Nanobody substitutions against an Ada DNA repair metal-binding domain

An arginine in a lysine-rich loop is the landmark of this site on a bacterial Ada DNA repair metal-binding domain-containing protein.

Target: MIRHDDIGPQHFGTSRKLSVMISSRQITIAGNCKLKIYGQLSCGSGKRMKRKNRVFFEDVRDALAHGYRPCGHCMRQEYLEWKRRQS

Starting nanobody: QVQLQESGGGLVQAGGSLRLSCAASGSISSFAELDWDRQAPGKQRELVATIDSYDSTLYADSVKGRFTISRDNAKNTVYLQMNSLKPEDTAVYYCNAEKELHGGRYKTYWGQGTQVTVSS

Backbone model:
């Protein structure tokens, strides 16, 4: 799990570094560390969350190991299965 | 220019209810994640509730079951419904959101605050 704030300061160079990490598949999943929700990097929720709450994972297994639940929008099937286990 | 404006505060007796509003100007879709915070006199500001762009919510333990955060995108407004109010809920309530700017920069926008006073 990598915090967006730990990649670098809020400037253009950090955005480029993040893009390289995505293109090289060092990260494939985003999350919100306040809500404990993970989702696709392309998810609108991930793009609109507060930067201080944004985290990144190598994959879904990494997010699950950190106790995150799937996004109810962009990971609908995983979310429904997760929700079923809660009842 | 005002980007976030709170309203709906006031004086209420314990057990009463208030609904706070946070109206955004401009494009509210740019503020997908919005928080309500509060600050009592002499205390540090604390998180009350969070709502994300898909209406997932989080509440502080002290307000869980009594407060409800919701969003109306057509009105560019986020609400905090406060029920079963207690004197310890007395505080200035702030909404805040973040917007991504050019060059990978982010800016946090805060409202001016609205006073909530709960009398015993």
């Amino acid at each position: 799990m990598i915090r967006h704030d730990d990649i670098g300061p809020q400037h253009f160079g950090t955005s480029r570094k993040l893009s390289v990490m995505i293109s090289s598949r060092q990260i494939t999943i985003a999350g919100n560390c306040k809500l404990k929700i993970y989702g696709q990097l392309s998810c609108g929720s991930g793009k609109r969350m507060k930067r201080k709450n944004r985290v990144f994972f190598e994959d879904v297994r990494d997010a699950l190991a950190h106790g995150y639940r799937p996004c109810g929008h962009c990971m609908r099937q995983e979310y429904l299965e997760w929700k079923r286990r809660q009842s | 220019q005002v980007q976030l404006q709170e309203s709906g505060g006031g004086l209420v007796q314990a057990g009463g209810s208030l609904r706070l509003s946070c109206a955004a100007s401009g494009s509210i879709s740019s503020f997908a994640e919005l928080d309500w915070d509060r600050q009592a006199p002499g205390k540090q500001r604390e998180l009350v509730a969070t709502i994300d762009s898909y209406d997932s919510t989080l509440y502080a333990d002290s307000v869980k079951g009594r407060f409800t955060i919701s969003r109306d995108n057509a009105k560019n407004t986020v609400y905090l419904q406060m029920n079963s109010l207690k004197p310890e809920d007395t505080a200035v309530y702030y909404c805040n959101a973040e917007k991504e700017l050019h060059g990978g920069r982010y800016k946090t926008y805060w409202g001016q605050g609205t006073q909530v006073t709960v009398s015993s």

That residue, target Arg48, faces the nanobody's CDR1, with target Lys34, Lys50, Arg51 and Arg69 adding positive charge across the site. All structures and effects described here are model predictions, unverified by experiment. Numbering is sequential along each chain rather than by an antibody scheme, and residues belong to the nanobody unless marked as the target's. Each mutant is built on and compared with the template, the best design so far.

1. Glu33 to Tyr (CDR1) and Gly103 to His (CDR3). Glu33 hydrogen-bonds to target Asn32, Asn53 and the Arg48 and Lys50 backbone; Gly103 pairs backbones with target Phe12. Predicted binding is greatly weakened relative to the template, and no reliable pose emerges. Either larger ring could disrupt these close polar contacts.

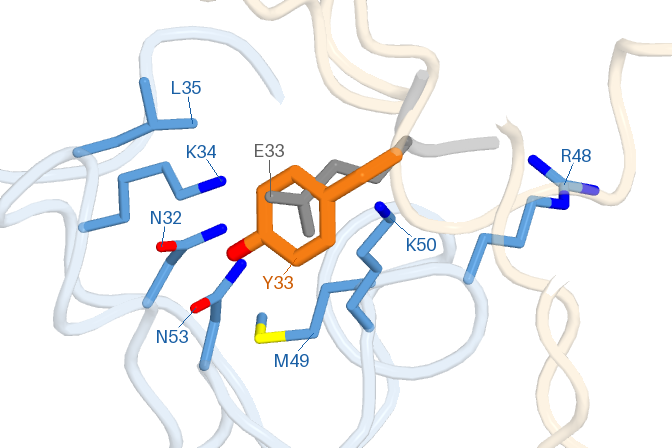
Glu33 to Tyr near target Asn32, Lys50 and Asn53, with the old side chain gray, the new one orange and target residues blue. In every panel, a dashed line is a polar contact in that particular model; only those that persist from model to model count as bonds in the text.

2. Lys99 to Arg (CDR3). Lys99 has no consistent target contact. In the modelled complex, this substitution is affinity-neutral and is not kept. Arg99 lies against target Arg48, and Glu33 gains a salt bridge to target Lys34, while Leu47 and Tyr54 lose some packing. Gains and losses may cancel.

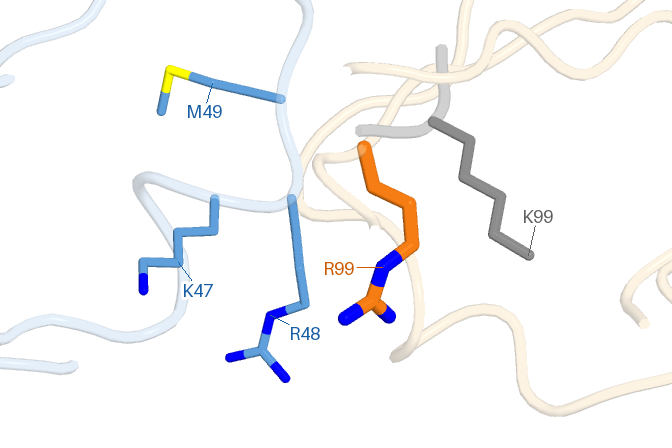
Lys99 to Arg near target Lys47, Arg48 and Met49.

3. Asp52 to Ser and Ser56 to Lys (CDR2), with Gly104 to Asn (CDR3). Asp52 rests on target Leu35, Ser56 hydrogen-bonds to target Arg69, and Gly104 grazes target Gln10, His11 and Ser15. Predicted affinity declines sharply, with no dependable placement. Lysine beside target Arg69 may be repelled, though any of the three could be responsible.

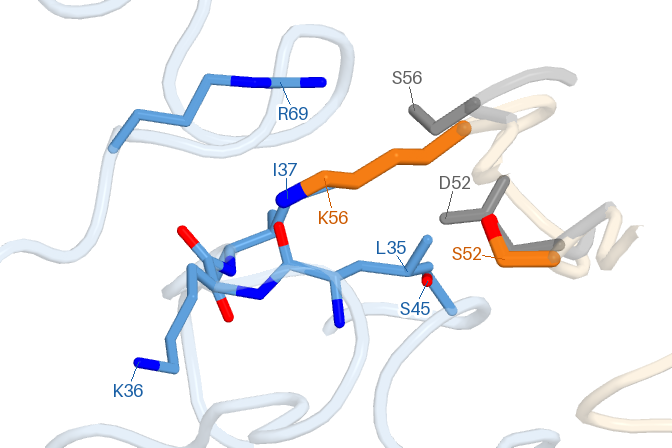
Ser56 to Lys and Asp52 to Ser near target Leu35 and Arg69.

4. Arg105 to Tyr (CDR3). Arg105 only brushes target Gln10. Binding is predicted to weaken relative to the template, and the pose becomes uncertain. So marginal a contact does not explain the loss.

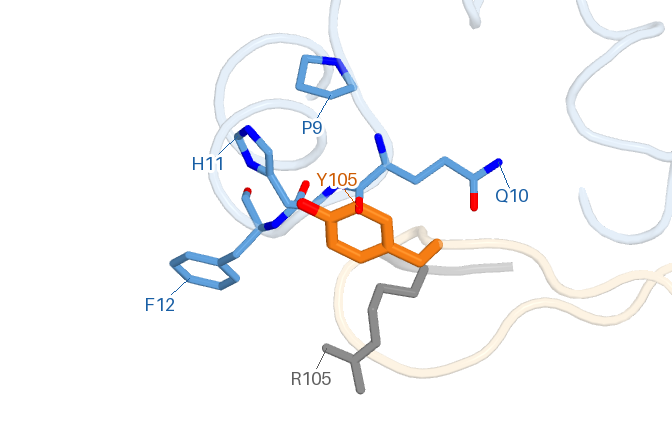
Arg105 to Tyr near target Gln10, His11 and Phe12.

5. Ala32 to Tyr (CDR1). Ala32 sits against target Arg48. For the modelled complex, this is a strongly affinity-reducing change that leaves no trustworthy pose. The space that holds a methyl group is probably too tight for an aromatic ring.

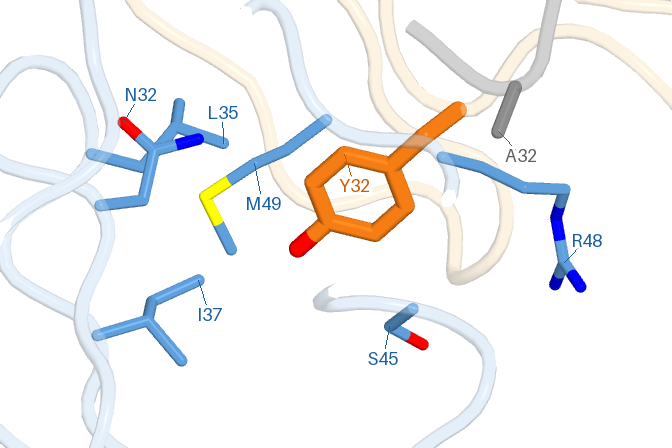
Ala32 to Tyr near target Leu35, Ser45 and Arg48.

6. Tyr54 to Asp (CDR2). Tyr54 lies against target Cys43, Ser45, Cys71 and His73. Predicted affinity improves, and this mutant becomes the template. Asp54 forms a salt bridge with target Arg69 and hydrogen-bonds to target His73 and the Gly72 backbone. The Ser29 and Ala32 backbones also gain hydrogen bonds to target Arg48. A short carboxylate seems to suit this cluster of donors better than a ring does.

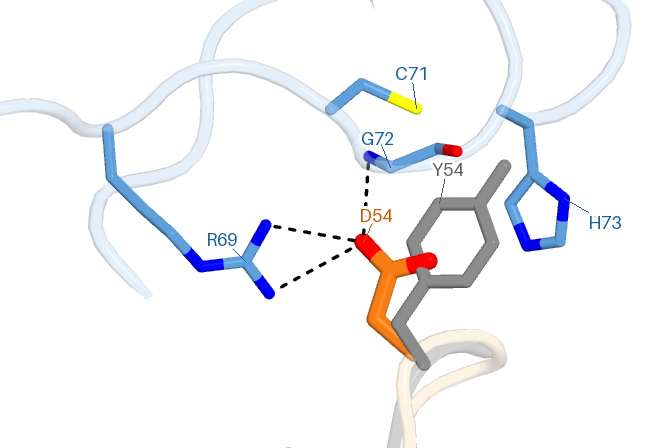
Tyr54 to Asp near target Arg69, Gly72 and His73.

7. Ser30 to Lys and Phe31 to Trp (CDR1), with Arg105 to Tyr (CDR3). The first two positions skim target Arg48, and the third target Gln10. Computed binding is much weaker than the template's, without a settled pose. Tyr105 is a suspect, given its predicted cost alone in mutant 4.

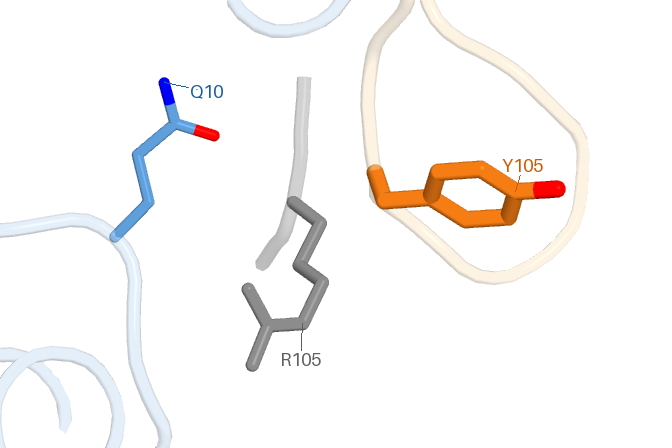
Arg105 to Tyr near target Gln10.

8. Asp52 to Met, Asp54 to Gly and Ser56 to Gly (CDR2). All three original residues now bond to target Arg69, the aspartates through salt bridges. The combination is predicted to reduce affinity greatly, and no convincing complex forms. Removing all three partners of that arginine together is a plausible cause.

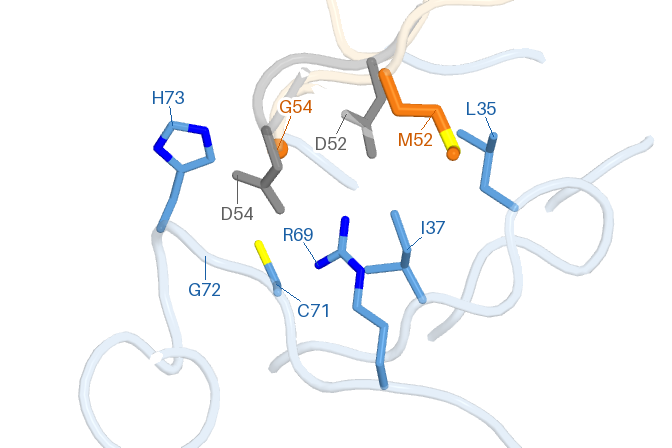
Asp54 to Gly and Asp52 to Met near target Leu35, Arg69 and His73.

9. Phe31 to Ile (CDR1), with Glu98 to Leu and Lys99 to Arg (CDR3). Phe31 grazes target Arg48, and Lys99 now rests on it. Glu98 lies against target Lys50 and hydrogen-bonds to the target Arg51 backbone. Expected affinity falls steeply, and the pose is unresolved. Leucine offers neither the charge nor the acceptor of Glu98, which may matter, although Ile31 could also contribute.

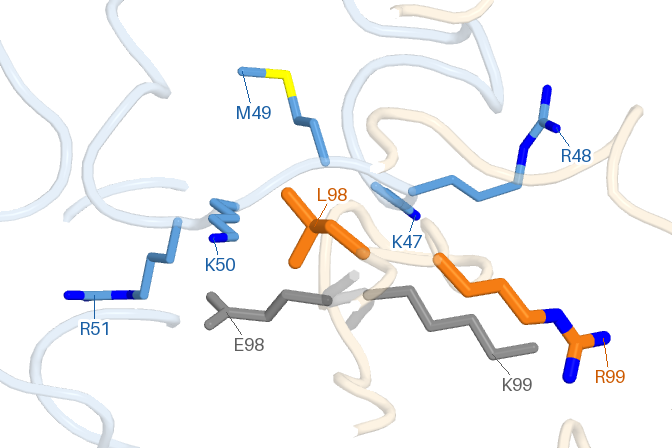
Glu98 to Leu and Lys99 to Arg near target Arg48, Lys50 and Arg51.

10. Thr50 to Glu (CDR2) and Tyr106 to Lys (CDR3). Thr50 hydrogen-bonds to target Lys34 and touches target Leu35; Tyr106 lies on target Arg51 and hydrogen-bonds to target Gln10 and Arg54. Predicted binding drops far below the template's, with no reliable placement. Lys106 may be repelled by the two arginines, and Glu50 may be too long despite its complementary charge.

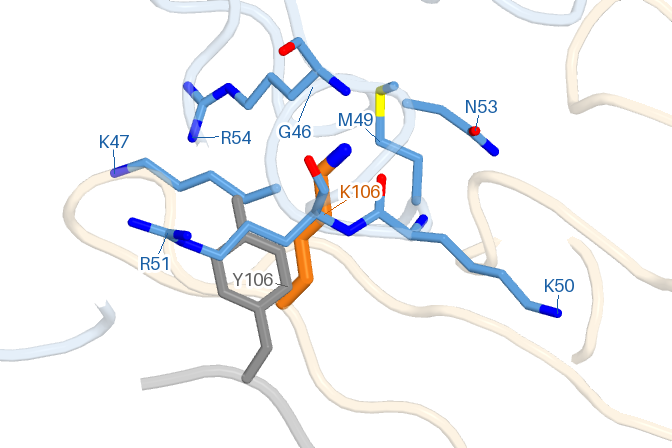
Tyr106 to Lys near target Arg51 and Arg54.

11. Ser30 to Lys (CDR1). Ser30 makes only glancing contact with target Arg48. In the modelled complex, this change reduces affinity. Lys30 finds no stable partner, and the Ser29 and Ala32 backbones lose their bonds to target Arg48. In this template, lysine seems to unsettle the loop.

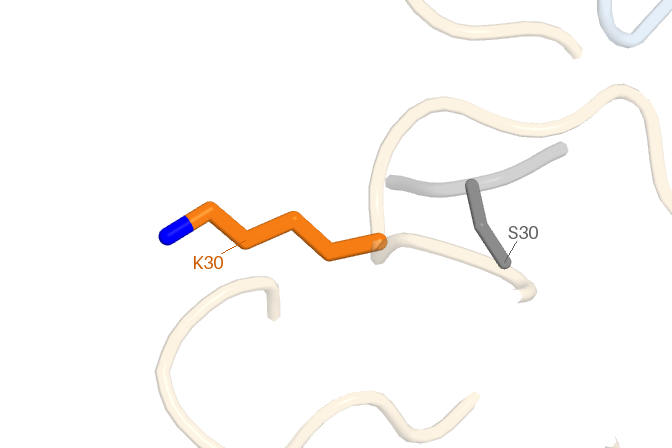
Ser30 to Lys, with no target residue close enough to draw.

12. Ser56 to Ala (CDR2) and Lys99 to Arg (CDR3). Ser56 hydrogen-bonds to target Arg69, and Lys99 rests on target Arg48. Computed affinity improves, and both substitutions enter the template. Ala56 lightly touches target Ile37 and Arg69, while Arg99 stays against target Arg48. The serine's hydrogen bond appears dispensable, but the contacts do not explain the gain. Arg99 alone was neutral on an earlier template, so neither substitution can be singled out.

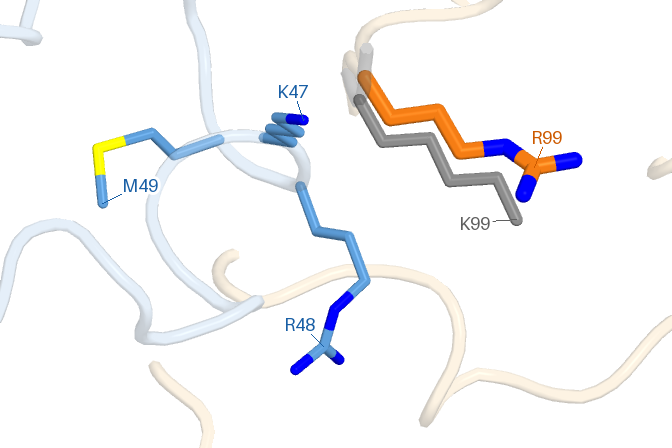
Lys99 to Arg near target Lys47, Arg48 and Met49.

13. Ser30 to Lys (CDR1) and Arg105 to Tyr (CDR3). The original residues brush target Arg48 and Gln10, respectively. Binding is predicted to be far weaker than the template's, and no clear pose results. Each substitution was unfavorable alone, so their costs may add.

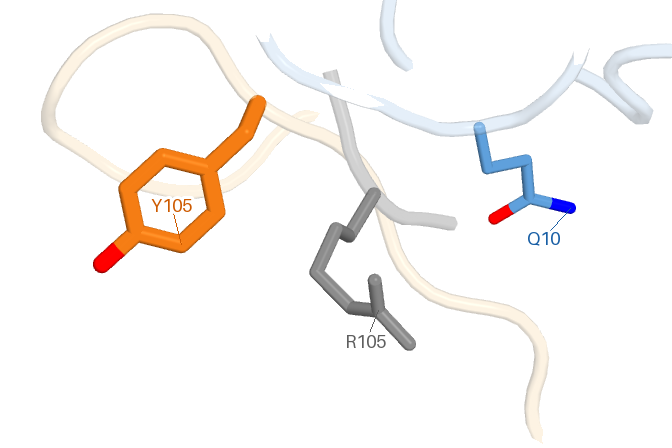
Arg105 to Tyr near target Gln10.

14. Asp35 to Thr (CDR1), Leu58 to Asp (CDR2) and Gly104 to Ser (CDR3). Asp35 forms salt bridges with target Lys34 and Lys50, Leu58 leans on target Lys34, and Gly104 skims target Gln10, Ser15 and Arg51. Together these are modelled as strongly affinity-reducing, with no credible pose. Losing the carboxylate between the lysines is a likely contributor, though it is not tested alone.

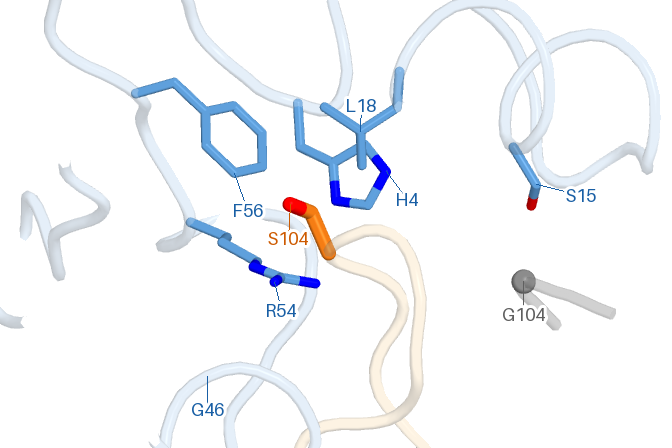
Gly104 to Ser near target His4, Ser15 and Arg54.

15. Phe31 to Tyr and Glu33 to His (CDR1), with Asn96 to Asp (CDR3). Phe31 grazes target Arg48, Glu33 bonds to target Asn32, Lys34, Lys50 and Asn53, and Asn96 hydrogen-bonds to target Lys50. Predicted affinity declines greatly, and placement is uncertain. As in mutant 1, a ring replacing Glu33 may break its polar network, but other substitutions again accompany it.

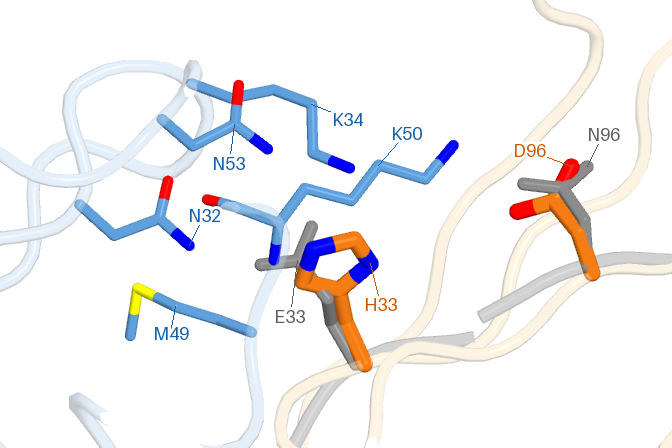
Glu33 to His and Asn96 to Asp near target Asn32, Lys34, Lys50 and Asn53.

16. Ser30 to Lys and Phe31 to Trp (CDR1), with Asp52 to Gly (CDR2). Ser30 and Phe31 skim target Arg48, and Asp52 rests on target Leu35. Predicted binding improves relative to the template, and all three are kept. The Lys30 and Glu33 backbones gain hydrogen bonds to target Arg48 as Ser29 loses its own, and Asp54 settles against target Cys71. Trp31 and Gly52 make only faint contact. Since Lys30 was unfavorable alone, the gain may reflect a joint reseating of the loops.

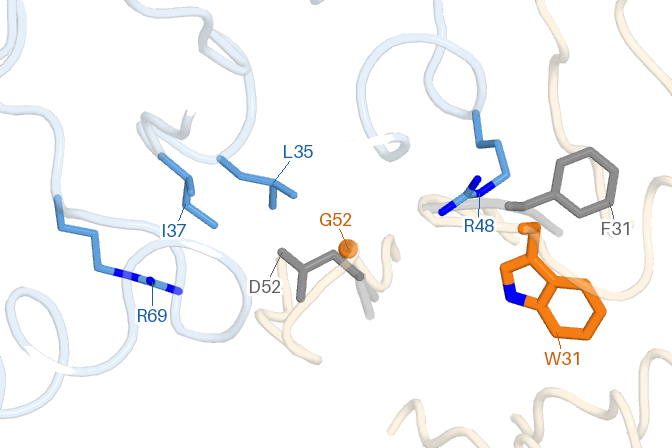
Phe31 to Trp and Asp52 to Gly near target Leu35, Arg48 and Arg69.

Mutant 16 is the best design overall, carrying Lys30, Trp31, Gly52, Asp54, Ala56 and Arg99. Its predicted binding is far better than the starting nanobody's, with moderate confidence in the interface.

Final nanobody: QVQLQESGGGLVQAGGSLRLSCAASGSISKWAELDWDRQAPGKQRELVATIGSDDATLYADSVKGRFTISRDNAKNTVYLQMNSLKPEDTAVYYCNAERELHGGRYKTYWGQGTQVTVSS

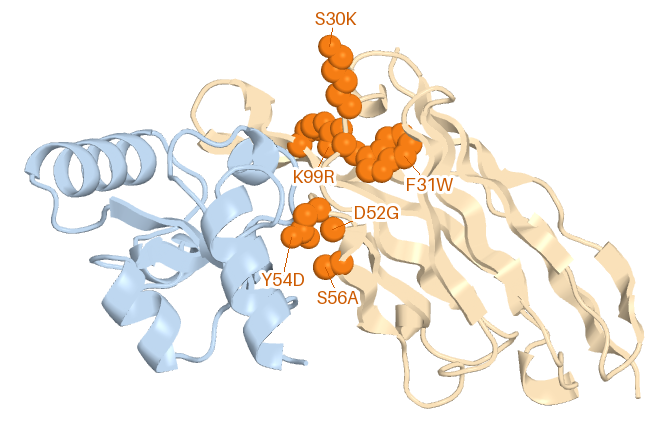
The final complex, with the target pale blue, the nanobody pale orange and the substituted side chains as orange spheres.

The predictions favor acidic side chains placed against this target's basic groups. The clearest case is Asp54, facing target Arg69, Gly72 and His73. The interface also rests on Asp35 between target Lys34 and Lys50, Glu33 at target Asn32 and Asn53, Glu98 by target Lys50 and Arg51, and aromatic Tyr106 at target Arg51 and Arg54, though these four were changed only in combinations. Target Arg48 is held largely by CDR1 backbone hydrogen bonds, with a small residue favored at position 32. Small side chains also fit at 52 and 56 when Asp54 is present. The predictions disfavor tyrosine at 32 or 105, Lys30 on its own, and combinations that remove Glu33, Asp35, Asp54 or Glu98 or put lysine beside the target's arginines at nanobody position 56 or 106.